Researcher: A glutamate sits on a loop at this site, near a helical stretch that exposes several hydrophobic side chains. The target is the YkuI C-terminal domain-containing protein of Halalkalibacter wakoensis, and the binder is a nanobody, numbered sequentially along its chain.

Target: MESQFTLTNELTTQLKQTMKTISPDDTFDEMIRKVATDCDRYAFRIYVCDAEGFQQSSNAEKSQDNKWVLIEEGRFKNWSWRPYFLENIVRMNIEKRGFLSDLYTDIERDERIRTYSYPITDNLFLFLDIPYNYLFEQEGLL

Starting nanobody: DVQLVESGGGLVQPGGSLRLSCAASESLATMPFMAWYRQGPGEQRELVAVILRTGNEFYADSVKGRFTISRDNAKNMVYLLMSNLRPEDTAVYYCNRLGRDPWGQGTQVTVSS

Predicted complex (target, then binder):
Amino acid sequence: MESQFTLTNELTTQLKQTMKTISPDDTFDEMIRKVATDCDRYAFRIYVCDAEGFQQSSNAEKSQDNKWVLIEEGRFKNWSWRPYFLENIVRMNIEKRGFLSDLYTDIERDERIRTYSYPITDNLFLFLDIPYNYLFEQEGLL
Amino acid sequence: DVQLVESGGGLVQPGGSLRLSCAASESLATMPFMAWYRQGPGEQRELVAVILRTGNEFYADSVKGRFTISRDNAKNMVYLLMSNLRPEDTAVYYCNRLGRDPWGQGTQVTVSS
Repeated sequence: MESQFTLTNELTTQLKQTMKTISPDDTFDEMIRKVATDCDRYAFRIYVCDAEGFQQSSNAEKSQDNKWVLIEEGRFKNWSWRPYFLENIVRMNIEKRGFLSDLYTDIERDERIRTYSYPITDNLFLFLDIPYNYLFEQEGLL
Repeated sequence: DVQLVESGGGLVQPGGSLRLSCAASESLATMPFMAWYRQGPGEQRELVAVILRTGNEFYADSVKGRFTISRDNAKNMVYLLMSNLRPEDTAVYYCNRLGRDPWGQGTQVTVSS
């Protein structure tokens, strides 16, 4: 519990800094490349969705050799079916801050993950998928 | 564009109740959520309640326990039941898809003794 609080604070701090480097002229794919660089130690998959769950960017994903690649196929997905997606959208609209989800099973990888959601605008949101073992490796307690 | 028409507002005494209605021009069954907002005099619109397609409900802290959002997909209607009304609930109330244009006319709720 304390380590999840620390992770949330670290991600909030990092993303506030990263957003200052984003130009209004940047595409969403250019934005997620910058986020991938700055959040490399936290995330393995990064994408942007609107409030209704329609993905607006490619997926930035770490390959097996730990290099980031953009995967355009994600641009047509809708994520509104995920248990925490719409709830986090609503919470971000109310509280104006990012939220870290509880562990859930990622259907594509069949692995447990957490997702950090961050408000870019009232209708655009950034999502960072974080592997289960991140907290284990950082804490040394799992 | 989805057209949303609010109704059911009025003048009510403190402690009273009122039910607002929102008629949608398109099927609610495909919408992930519907929301009620309110705007007091000289204030920005604020989110009051949200109902998800799954039926889950969320409320601003200022209205928790007093307001209930609901939807009737067969009638294409969203409702806001307001109980134990206070003068600070006085506002124009709007239903909307989480801040998306266009907005309806809203319906005025006035809580006054």

How do they meet?

Modeller: Every structure and outcome here is a computed prediction, with nothing measured. That glutamate, the target's E52, forms salt bridges with R97 and R100 in the binder's CDR3. CDR1 rests against the target's A51, E52 and L86, while CDR2 and framework residue L47 follow the helical stretch from L86 to I94.

Researcher: What happens with V50I and F58M in CDR2, plus L98I in CDR3?

Modeller: That design comes out far behind the start in the prediction. Originally, binder V50 and F58 cover target V90, F58 also meets E87, and L98 lies against N93. The variant has no reliable pose. All three replacements stay hydrophobic, so shape may matter, but none can be blamed individually.

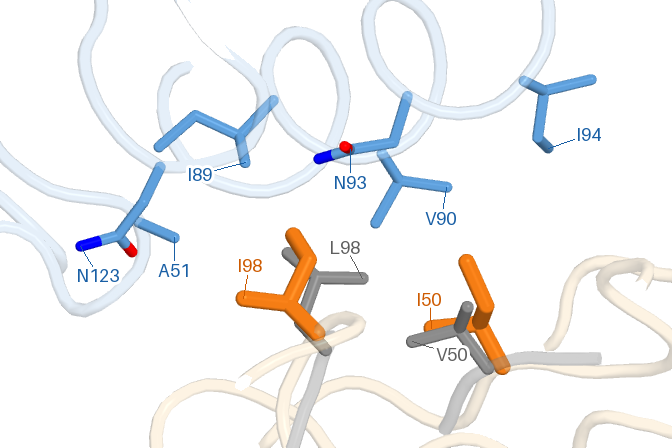
L98I and V50I near target V90, N93 and I94, with old side chains gray, new ones orange and target residues blue. Only one of the repeated predictions is pictured each time, with dashes for its possible hydrogen bonds; a bond that most other predictions lack is treated as absent in the text.

Researcher: And P32I, in CDR1?

Modeller: It comes out ahead and becomes the working design. Proline touches target E52 and L86, whereas isoleucine keeps L86. Binder F33 gains contact with V90, while L52 loosens from L86 and N56 loses its hydrogen bond to E87. Exchanging a rigid ring for a branched side chain may let the loop settle better on the hydrophobic surface.

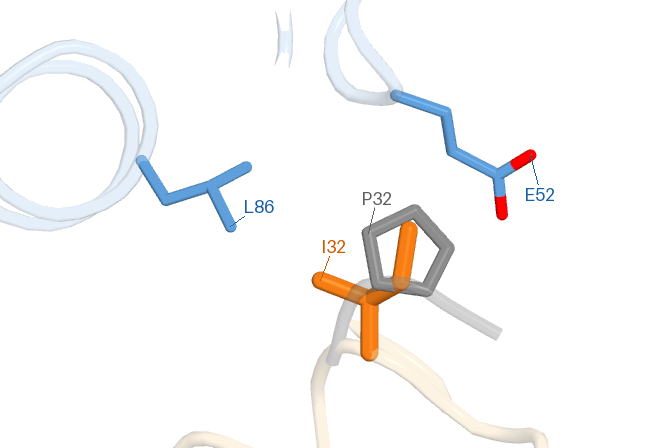
P32I beside target E52 and L86.

Researcher: What about G99N, in CDR3?

Modeller: The prediction puts it ahead, so the working design now carries P32I and G99N. Glycine has no persistent contact, and asparagine just brushes the target's D122 and N123. A polar amide suits that polar loop, though such light contact hardly explains the gain.

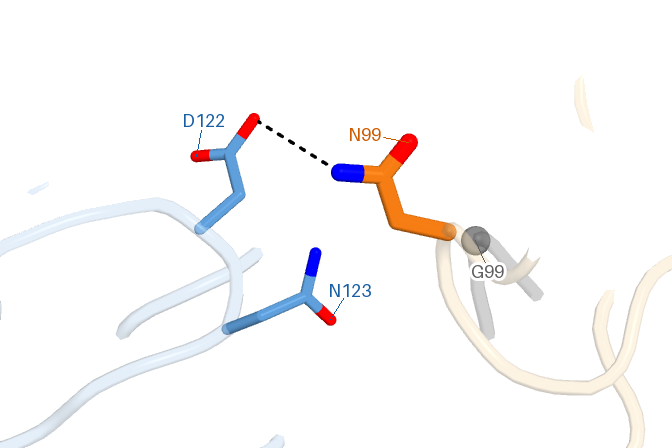
G99N beside target D122 and N123.

Researcher: How does F33W fare in CDR1?

Modeller: It falls far behind the working design. The phenylalanine nestles among target A51, L86, I89 and V90, and with tryptophan the model finds no convincing pose. The larger ring system is probably too bulky for that nonpolar hollow.

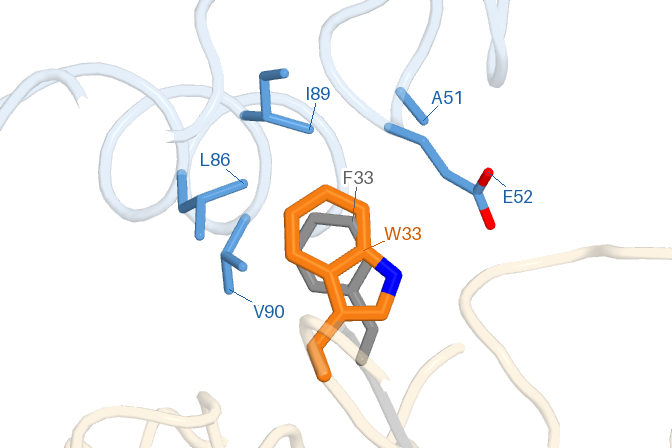
F33W with target A51, E52, L86, I89 and V90.

Researcher: Suppose F33Y comes with V50E and F58Y?

Modeller: The combination lands far behind. All three original side chains touch target V90, and the variant's placement is uncertain. Bringing two hydroxyls and a charge to a greasy surface could be costly, although their effects cannot be separated.

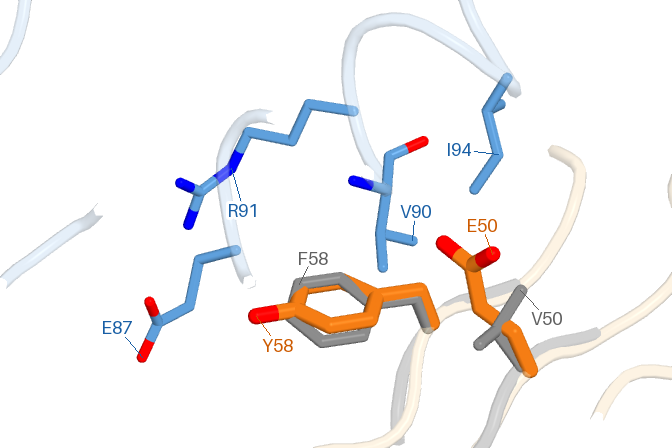
F58Y and V50E, laid onto the earlier design's pose, near target E87, V90, R91 and I94.

Researcher: What of F33L with Y59W in CDR2 and N99Y?

Modeller: This design is predicted far behind, without a dependable pose. It removes the ring from the hollow and enlarges two peripheral residues, Y59 grazing target I94 and N99 grazing D122 and N123. Lost packing or added bulk could be responsible.

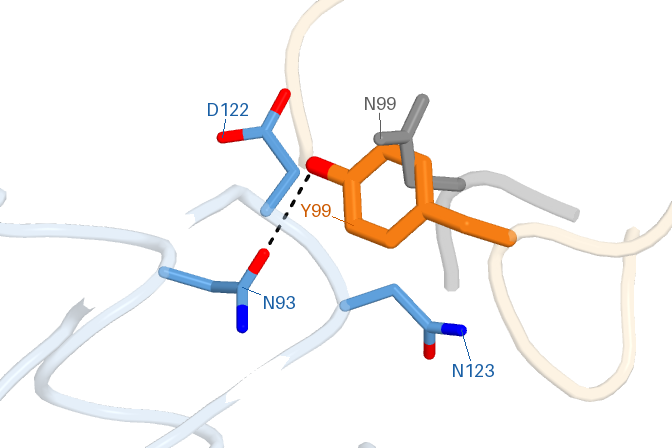
N99Y near target N93, D122 and N123.

Researcher: And T30R, in CDR1?

Modeller: It comes out about level, so threonine stays. Neither side chain holds a contact with the target, and the added positive charge apparently finds no partner.

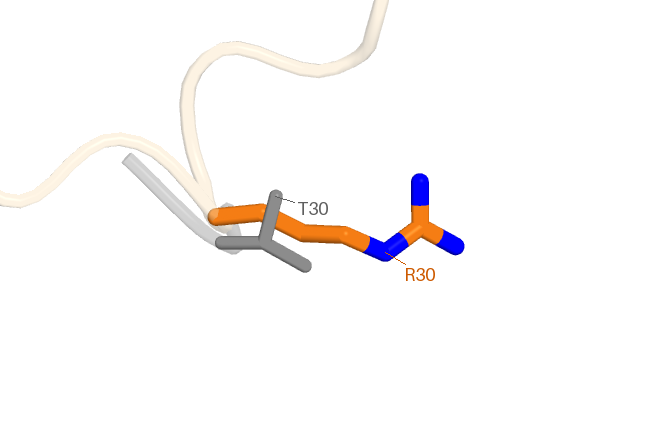
T30R, with no target residue close enough to draw.

Researcher: What does the neighbouring replacement, M31I, do?

Modeller: The prediction is essentially unchanged, and methionine remains. Both side chains stay clear of the target, so this hydrophobic exchange has little to act on.

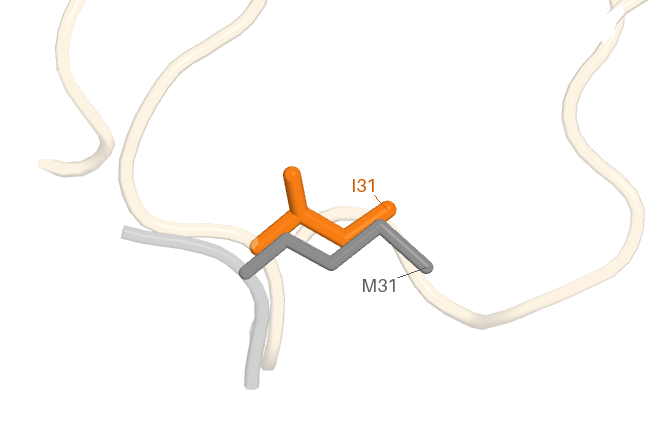
M31I, with no target residue within drawing range.

Researcher: How about F33Y, V50L and N99S together?

Modeller: They come out behind. Tyrosine hydrogen-bonds to the backbone of target A51 and still packs against A51 and V90, but gives up L86 and I89. Leucine keeps valine's contact with V90, and serine skims N93 instead of D122 and N123. Binder N56 regains its bond to E87, while L47 leaves N93. The new hydrogen bonds may not repay the lost packing.

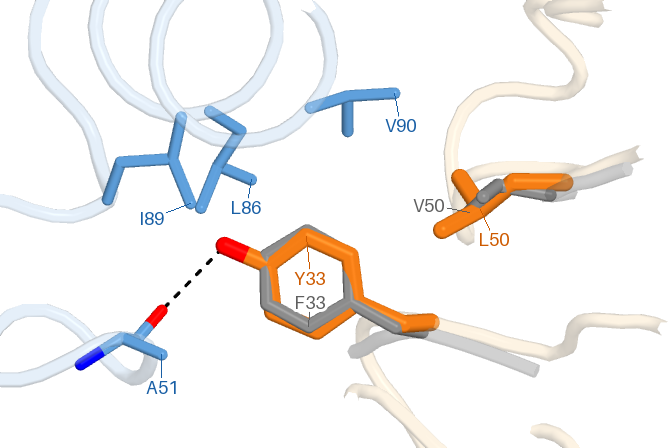
F33Y and V50L with target A51, L86, I89 and V90.

Researcher: What if I32Y accompanies F33L and N99Y?

Modeller: The prediction places that far behind. In the working design, I32 lies against target E52 and L86, next to F33 in its hollow, with N99 at the edge. The variant yields no trustworthy pose, perhaps because both CDR1 contact residues change shape together.

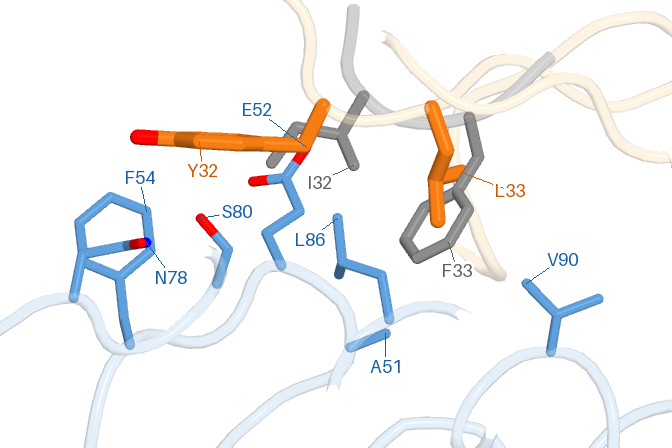
I32Y and F33L near target A51, E52, L86 and V90.

Researcher: And F33L with T54S and F58Y in CDR2?

Modeller: It finishes far behind. Leucine only grazes target A51, losing phenylalanine's packing on L86, I89 and V90. Tyrosine 58 preserves the contacts with E87 and V90, and position 54 stays off the target. Binder L98 gains A51 and N99 presses closer to D122. The underfilled hollow seems the likeliest cause, though F33L is not isolated.

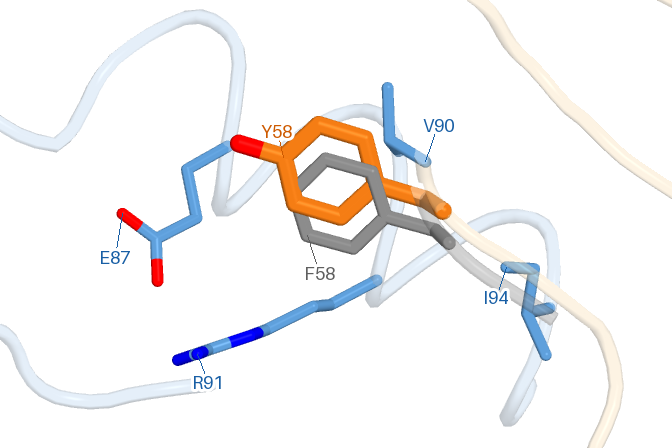
F58Y with target E87, V90, R91 and I94.

Researcher: What does F33N do alone?

Modeller: It drops the design far behind, and no credible pose emerges. A small polar amide presumably cannot replace the ring's broad contact with target A51, L86, I89 and V90.

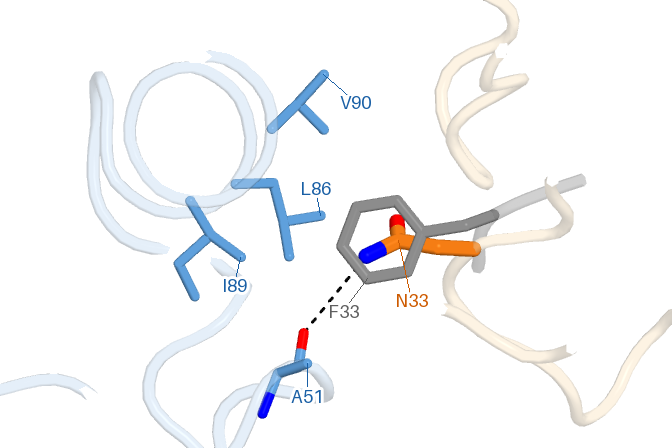
F33N with target A51, L86, I89 and V90.

Researcher: How do F33W, L52G in CDR2 and R100K fare?

Modeller: Far behind in the prediction, with the pose unresolved. Beforehand, binder L52 lightly touches target L86, E87 and V90, and R100 pairs with E52. F33W alone already causes a large setback, so this says little about the other replacements.

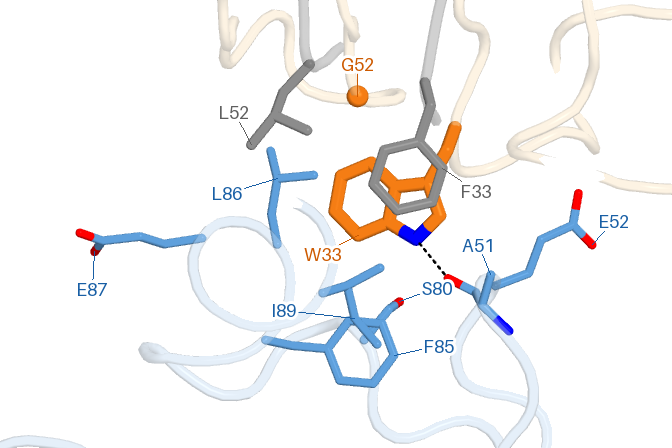
F33W and L52G near target A51, L86, E87 and I89.

Researcher: What about T54S, F58L and R100K?

Modeller: This set comes out ahead and joins the working design. Leucine 58 keeps phenylalanine's contacts with target E87 and V90 and adds R91. Lysine preserves the salt bridge to E52, serine 54 makes no lasting contact, and binder N56 recovers its hydrogen bond to E87. Leucine may fit the helix better, but the credit belongs to the set.

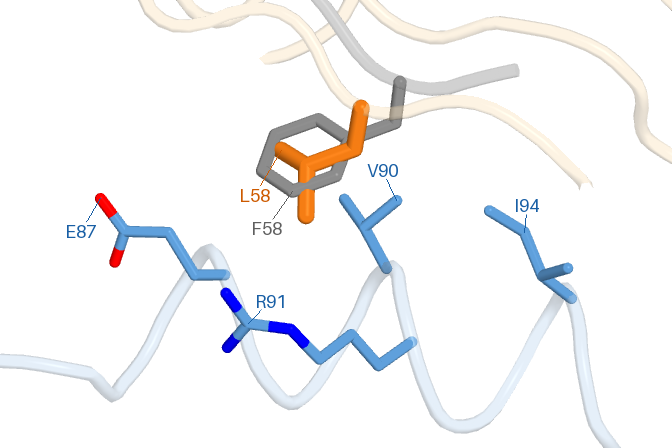
F58L with target E87, V90, R91 and I94.

Researcher: And V50E, L52F and Y59L, all in CDR2?

Modeller: They come out far behind, with no well-defined pose. In the working design, V50 rests on target V90, L52 on L86 and E87, and Y59 skims I94. A carboxylate against V90 is a plausible liability, but crowding by phenylalanine could also contribute.

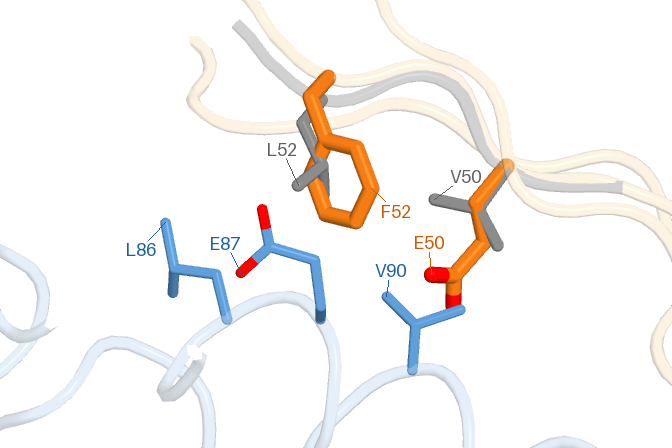
L52F and V50E, laid onto the earlier design's pose, near target L86, E87 and V90.

Researcher: Which design is best overall?

Modeller: The one carrying P32I, T54S, F58L, G99N and R100K, which is far ahead of the start in the prediction and has a confidently modelled interface.

Final nanobody: DVQLVESGGGLVQPGGSLRLSCAASESLATMIFMAWYRQGPGEQRELVAVILRSGNELYADSVKGRFTISRDNAKNMVYLLMSNLRPEDTAVYYCNRLNKDPWGQGTQVTVSS

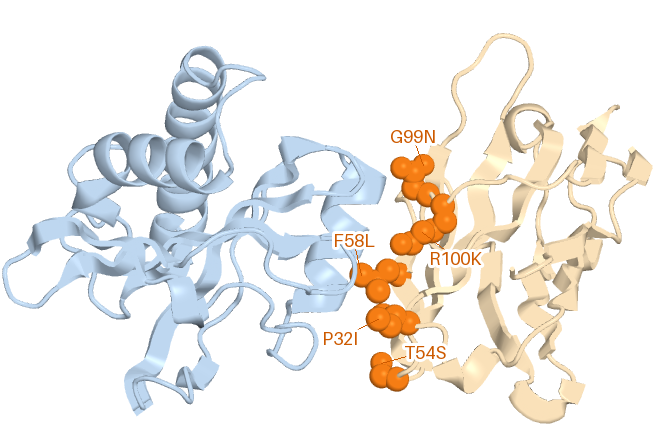
The final complex, with the target pale blue, the binder pale orange and side chains differing from the start as orange spheres.

Researcher: What does this target want from a binder?

Modeller: The predictions favor phenylalanine at binder position 33, filling the hollow of target A51, L86, I89 and V90. Around it, they favor aliphatic side chains: I32 against L86, and L47, V50, L52 and L58 along the helical stretch. Polar partners complete the interface, with a positive charge at 100 for target E52, N56 for E87, and asparagine at 99 on the rim. Binder D61 remains near target E95, a possible repulsion that is untested.

The replacements at 30 and 31 make little difference. The main thing to avoid is replacing F33, since every design that does so falls behind. Charge at 50 also looks unfavorable, though it appears only alongside other replacements.